Editing a minibinder against a Rhodospirillales redoxin

The target is a redoxin family protein from Rhodospirillales, possibly a single domain of it: MASRRTLVTIEPPKPVPPLTFTDAEGKPYDLGDFDGRMLLVNLWATWCAPCVAEMPALDRAQQALEAEGWSVLPLSSDRGGKAQVEPFYQRTGLKHLRIWLDPRGAAGRQLGARGLPTTVIIDRQRREVARLEGEAEWDSPDMLARLRALAGG

The starting design is a 93-residue minibinder: MENFSDEELLRRLAELIEEVLERGELFSGYDEVDDFYDTALEIAKRGIVSPELRYYVEKMLRFLQMGGELEEMLRWMREFMEIYREEEEEKNR

The site is built largely from target loops, which carry Thr46 and Trp47, Ser77 and Arg79, Gly105 and Leu116. Neighbouring target helices add Ala49, Ala83, Gln84, Gly108 and Arg109. All structures and outcomes here come from comparing computer-predicted interfaces, and none is measured.

The first mutant carries Met66→Lys in helix 3 of the binder, where the methionine only grazes target Gln84. Predicted affinity is about the same as for the starting design. Lysine brushes target Ala83 and Gln84, and this spot probably lies open enough to water to accept a charge. The edit is not kept.

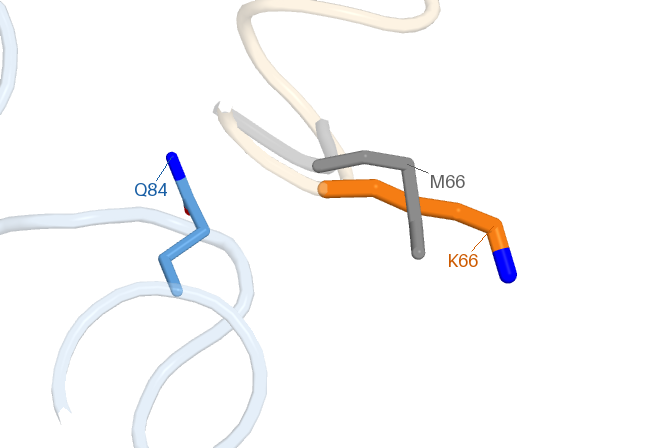
Met66→Lys beside target Gln84, with the old side chain in gray, the new one in orange and the target in blue. Here and below, any dashes link polar atoms that lie close in one sampled model; the text counts only contacts that most of the models share.

Val33→Thr alters a helix 2 residue that rests against target Trp47. Computed binding goes down sharply, and the model cannot place the binder with confidence. Threonine has nearly the shape of valine but trades a methyl for a hydroxyl, which suggests that this contact needs to be nonpolar.

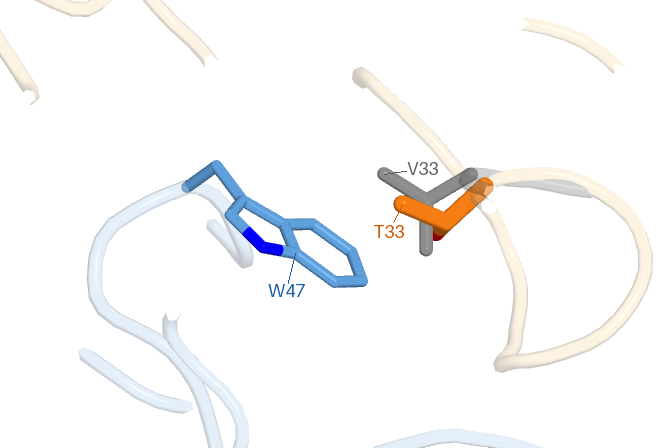
Val33→Thr next to target Trp47.

In helix 3, Phe63→Lys replaces another of the side chains lying on target Trp47. This mutant is far less likely to bind, by the model, and has no reliable bound arrangement. A flexible, charged chain is probably a poor substitute for a broad ring against the tryptophan.

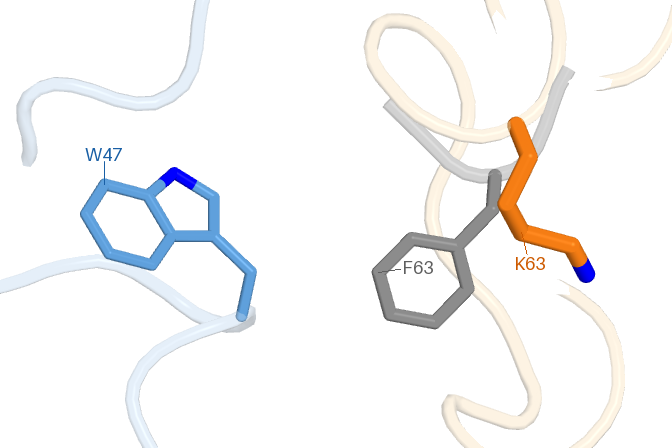
Phe63→Lys with target Trp47.

Leu70→Glu puts an acid in helix 4, where the leucine touches target Trp47 and Ala49. The edit is predicted to be very harmful. Glutamate loses the tryptophan contact and only skims Ala49, plausibly because a carboxylate is costly to pull out of water onto a nonpolar surface.

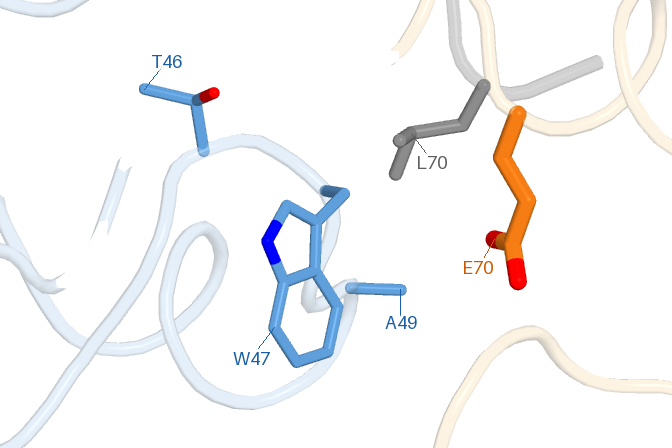
Leu70→Glu near target Thr46, Trp47 and Ala49.

Tyr37→Lys removes a helix 2 ring that leans on target Arg79. Predicted affinity is much lower, with no dependable placement of the binder. An aromatic ring can lie against an arginine, whereas lysine brings a like charge that may repel it.

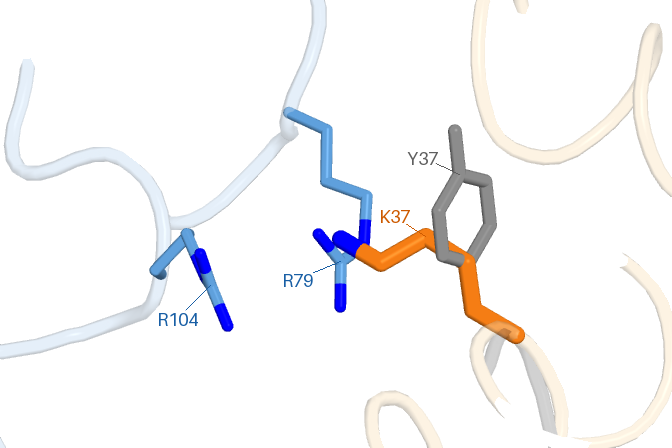
Tyr37→Lys, laid onto the earlier design's pose, with target Arg79 and Arg104.

Tyr30→His changes a helix 2 residue nestled among target Ser77, Gly105, Gly108, Arg109 and Leu116. It is predicted to diminish binding greatly, and the modelled complex becomes uncertain. Glycines leave room for a large ring to approach the backbone, and the smaller, more polar histidine may fill that room poorly.

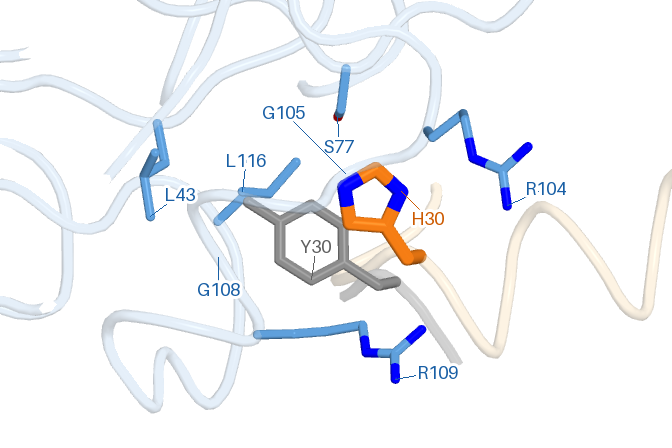
Tyr30→His among target residues including Ser77, Gly105, Gly108, Arg109 and Leu116.

Still working from the starting design, Leu70→Gln replaces the leucine that meets target Trp47 and Ala49. Computed binding goes up. Glutamine keeps both contacts and adds a hydrogen bond to the backbone of target Thr46, while binder Tyr30 gains a contact with target Ala113. Glutamine is close to glutamate in shape, but it is neutral and can donate a hydrogen bond, which likely explains their opposite outcomes. This mutant becomes the best design so far, and Gln70 is carried forward.

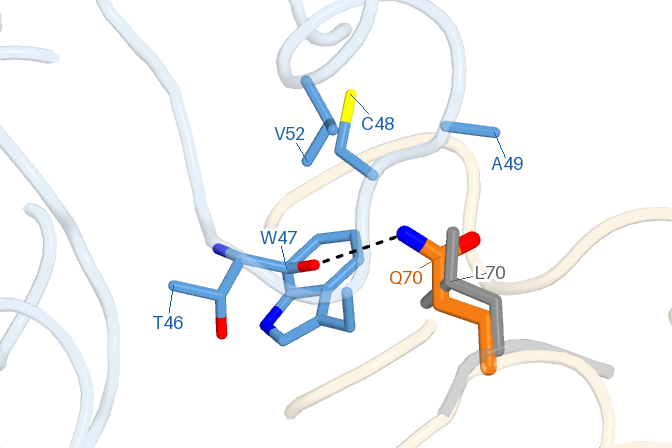
Leu70→Gln with target Thr46, Trp47, Cys48, Ala49 and Val52.

Leu64→Ile reshapes a helix 3 residue in faint contact with target Trp47, Arg79, Gly80 and Gln84. Predicted affinity is lower than for the best design so far. Isoleucine settles against Arg79, but binder Leu26 loses its contact with target Trp47, and binder Tyr30 loses target Ala113. Branching closer to the backbone may nudge the whole binder, so that a local gain costs contacts elsewhere. Leu64 stays.

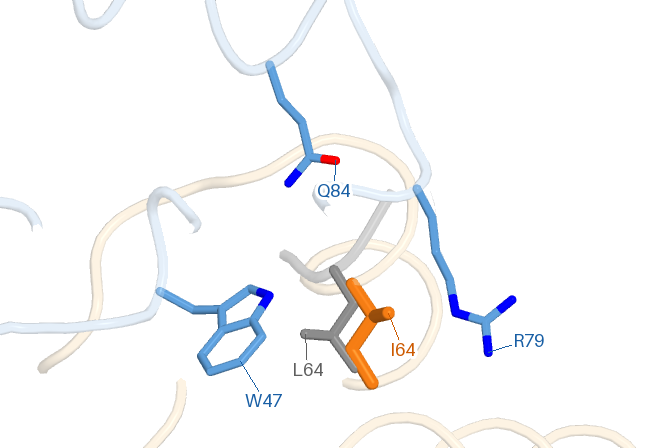
Leu64→Ile near target Trp47, Arg79 and Gln84.

The next mutant combines Tyr30→Arg, Leu64→Glu and Gln70→Met. In the best design so far, Tyr30 sits by the target glycines and forms a backbone-to-backbone hydrogen bond with target Arg114, Leu64 skims the area around target Arg79, and Gln70 bonds to target Thr46. Together the edits are predicted to be very harmful, leaving no trustworthy complex. Placing an arginine beside target Arg109 and removing the glutamine's hydrogen bond are both plausible costs, but the three effects cannot be separated.

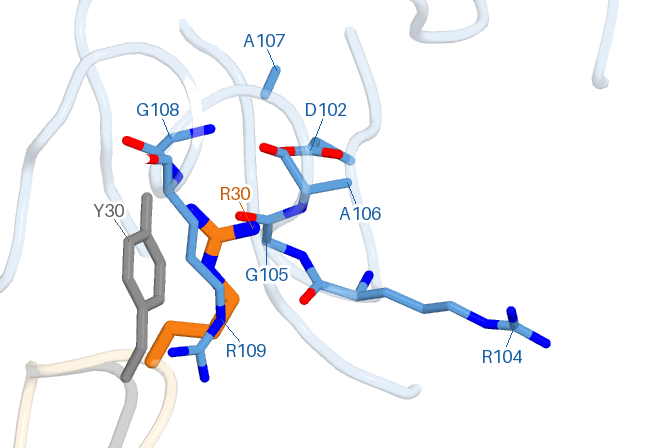
Tyr30→Arg, laid onto the earlier design's pose, with target residues including Arg104, Gly105, Gly108 and Arg109.

Ser28→Thr falls in a binder loop, at a residue whose backbone hydrogen-bonds to the backbone of target Leu116. Computed binding hardly moves. The bond survives, as one might expect when it does not use the side chain, although binder Leu26 slips off target Trp47. The edit is not carried forward.

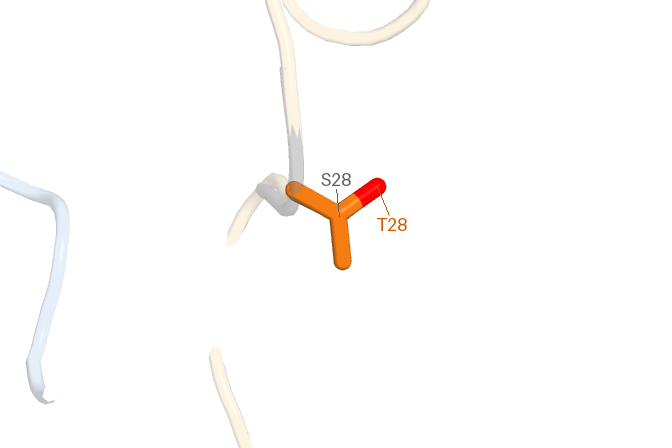
Ser28→Thr, with no target residue near enough to be drawn.

Phe27→Gln, Leu64→Phe and Met66→His come together in one mutant. Phe27 presses on target Trp47 from the binder loop, while Leu64 and Met66 make only glancing contacts, both reaching target Gln84. By the model, this mutant is much less likely to bind, and its position on the target is unresolved. The loss of a ring beside Trp47 or crowding at binder position 64 could each contribute.

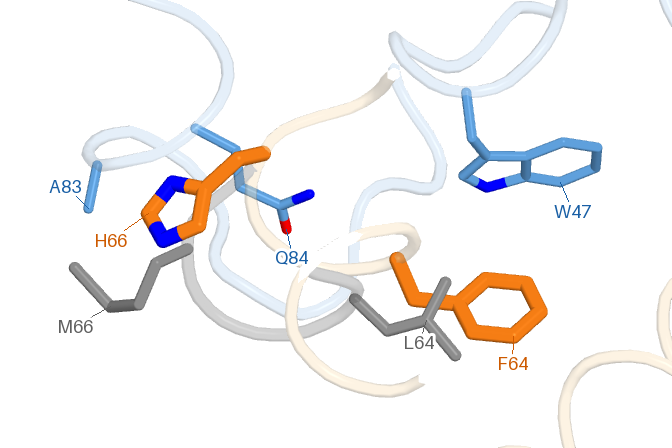
Leu64→Phe and Met66→His with target Trp47, Ala83 and Gln84.

Gln65→Thr shortens a helix 3 side chain that just reaches target Gly80 and Gln84. The edit is predicted to be harmless, with no clear gain. Threonine makes the same light contacts, suggesting that little depends on them. The best design so far is unchanged.

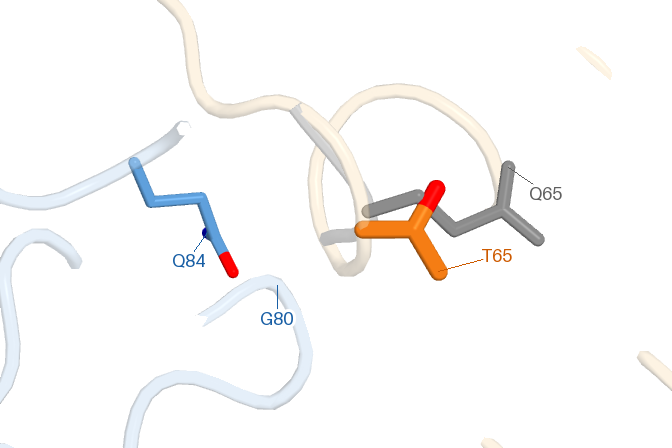
Gln65→Thr near target Gly80 and Gln84.

Another mutant joins Tyr30→Asp, Val33→Tyr and Gln70→Met, replacing the ring by the target glycines, the valine on target Trp47 and the amide bonded to target Thr46. Computed binding goes down steeply, and no convincing bound structure emerges. Aspartate may leave a gap, tyrosine may be too large for the valine's place, and methionine cannot make the glutamine's side-chain hydrogen bond. The result does not say which matters most.

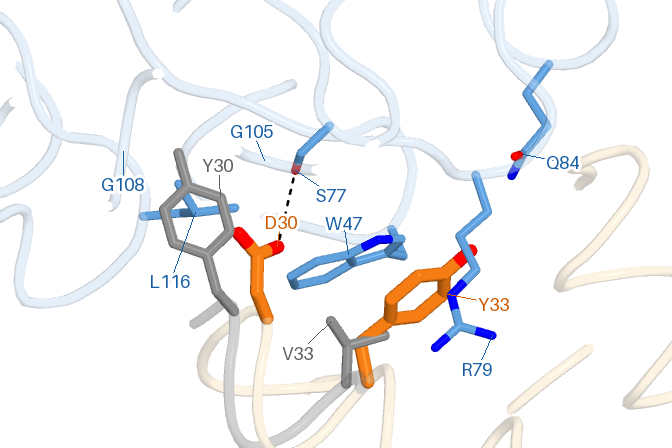
Tyr30→Asp and Val33→Tyr among target residues including Trp47, Ser77, Arg79, Gly105 and Leu116.

Phe63→Tyr, Gln65→Thr and Met66→Lys all lie in helix 3. Phe63 rests on target Trp47, while Gln65 grazes target Gly80 and Gln84, and Met66 grazes target Ala83 and Gln84. The combination is predicted to boost binding. Each new residue touches the same partners as the old one, so the contacts do not explain the gain. The edits at 65 and 66 made little difference alone, which hints at the tyrosine, but it is not tested by itself and the three may act jointly. All are carried forward in what is now the best design so far.

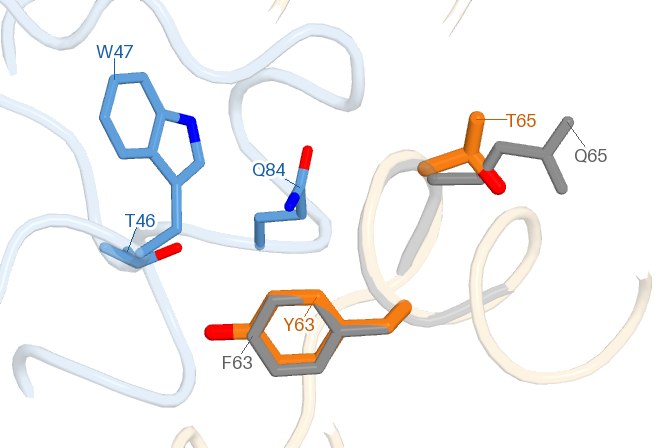
Phe63→Tyr and Gln65→Thr with target Thr46, Trp47 and Gln84.

On that background come Tyr30→Lys, Tyr37→Phe and Leu64→Tyr. Tyr30 fills the space by target Gly105, Gly108 and Arg109, Tyr37 lies against target Arg79, and Leu64 brushes target Trp47, Arg79 and Gln84. Predicted affinity is far lower, and the model finds no secure way to dock the binder. A lysine near Arg109 is a reasonable suspect, in line with the other replacements of Tyr30, though the lost hydroxyl at 37 and the added bulk at 64 may also count.

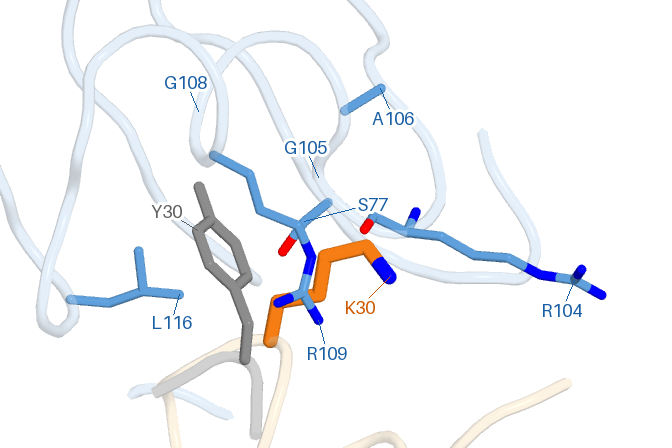
Tyr30→Lys, laid onto the earlier design's pose, with target residues including Ser77, Gly105, Gly108, Arg109 and Leu116.

Asp31→Thr, Val33→Lys and Lys66→Ala alter, respectively, a salt bridge from helix 2 to target Arg109, a nonpolar contact with target Trp47 and a light touch on target Ala83 and Gln84. The set is predicted to diminish binding severely, and the bound arrangement is in doubt. Cancelling a charge pair and putting a charge in the valine's place are likelier causes than trimming the peripheral lysine, though no edit is isolated.

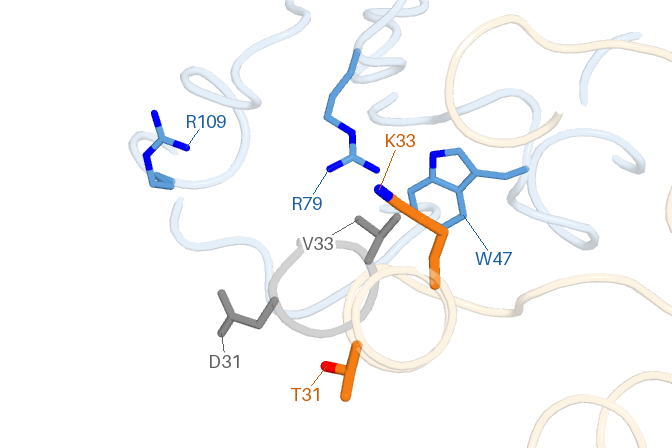
Val33→Lys and Asp31→Thr with target Trp47, Arg79 and Arg109.

Phe27→Leu, Thr65→Arg and Lys66→Leu change the loop ring on target Trp47 and the two helix 3 residues that skim target Gln84. The model rates this mutant far less likely to bind and gives it no reliable placement. Both mutants lacking Phe27 fare badly, so its ring may matter, but both carry other edits. Here the new arginine also adds positive charge close to the target loop bearing Arg79.

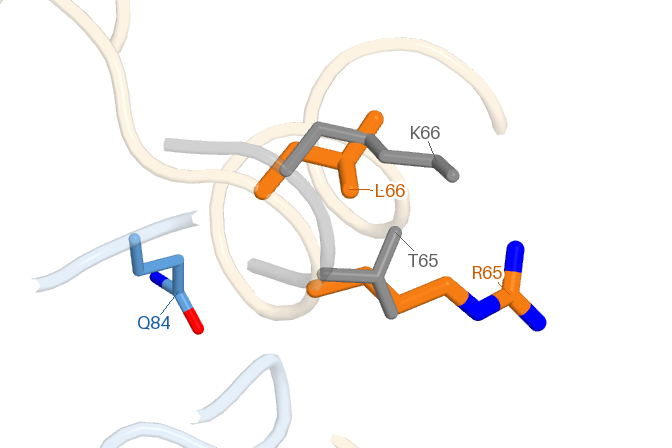
Thr65→Arg and Lys66→Leu beside target Gln84.

Glu25→Phe, Asp31→Glu and Tyr37→His replace a loop residue touching target Ala49, the acid paired with target Arg109 and the ring on target Arg79. Computed binding goes down by a wide margin. Histidine still meets Arg79, but neither Phe25 nor Glu31 holds a consistent contact with the target, and binder Gln70 loses Ala49. The salt bridge vanishes even though the charge is kept, perhaps because it needs the shorter acid, or because the other edits shift the binder. None of these edits is kept.

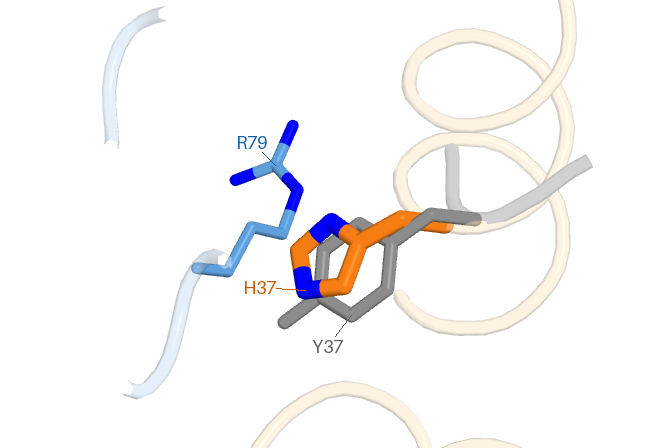
Tyr37→His against target Arg79.

The best design overall carries Phe63→Tyr, Gln65→Thr, Met66→Lys and Leu70→Gln. Its interface is modelled with confidence, and its predicted affinity is far higher than that of the starting design. Its sequence is: MENFSDEELLRRLAELIEEVLERGELFSGYDEVDDFYDTALEIAKRGIVSPELRYYVEKMLRYLTKGGEQEEMLRWMREFMEIYREEEEEKNR

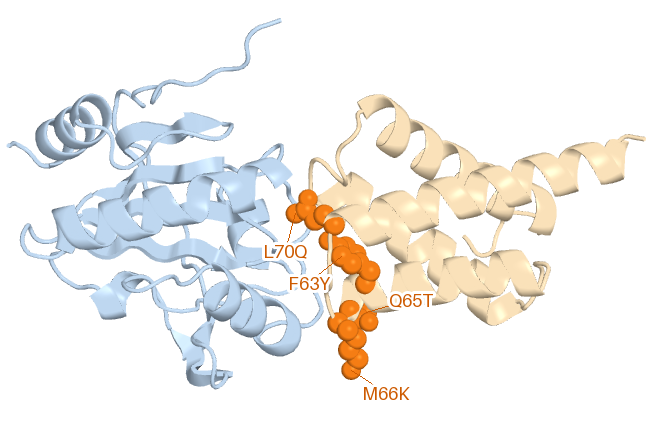
The whole final complex, with the target in pale blue, the binder in pale orange and the side chains that differ from the start as orange spheres.

The predictions favor a binder that surrounds target Trp47 with nonpolar and aromatic side chains: Leu26 and Phe27 in the loop, a small nonpolar valine at 33, and a ring at 63, which is tyrosine in the best design. At binder position 70 they favor glutamine, a neutral residue that lies against target Trp47 and Ala49 while hydrogen-bonding to the backbone of target Thr46. Along helix 2 they favor Tyr30 beside target Gly105 and Gly108, Tyr37 against target Arg79, and acids facing the target's arginines, with Asp31 pairing with Arg109 and the unedited Asp34 with both Arg79 and Arg109.

There is some freedom at binder position 28, which holds target Leu116 through its backbone and accepts threonine, and at the rim, where 65 accepts threonine and 66 lysine. The predictions argue against replacing Tyr30, making position 33 polar, placing lysine at 37 or 63, placing glutamate at 70, or exchanging Leu64 for isoleucine. Around this target's tryptophan and arginines, even an edit that looks conservative can lower predicted affinity.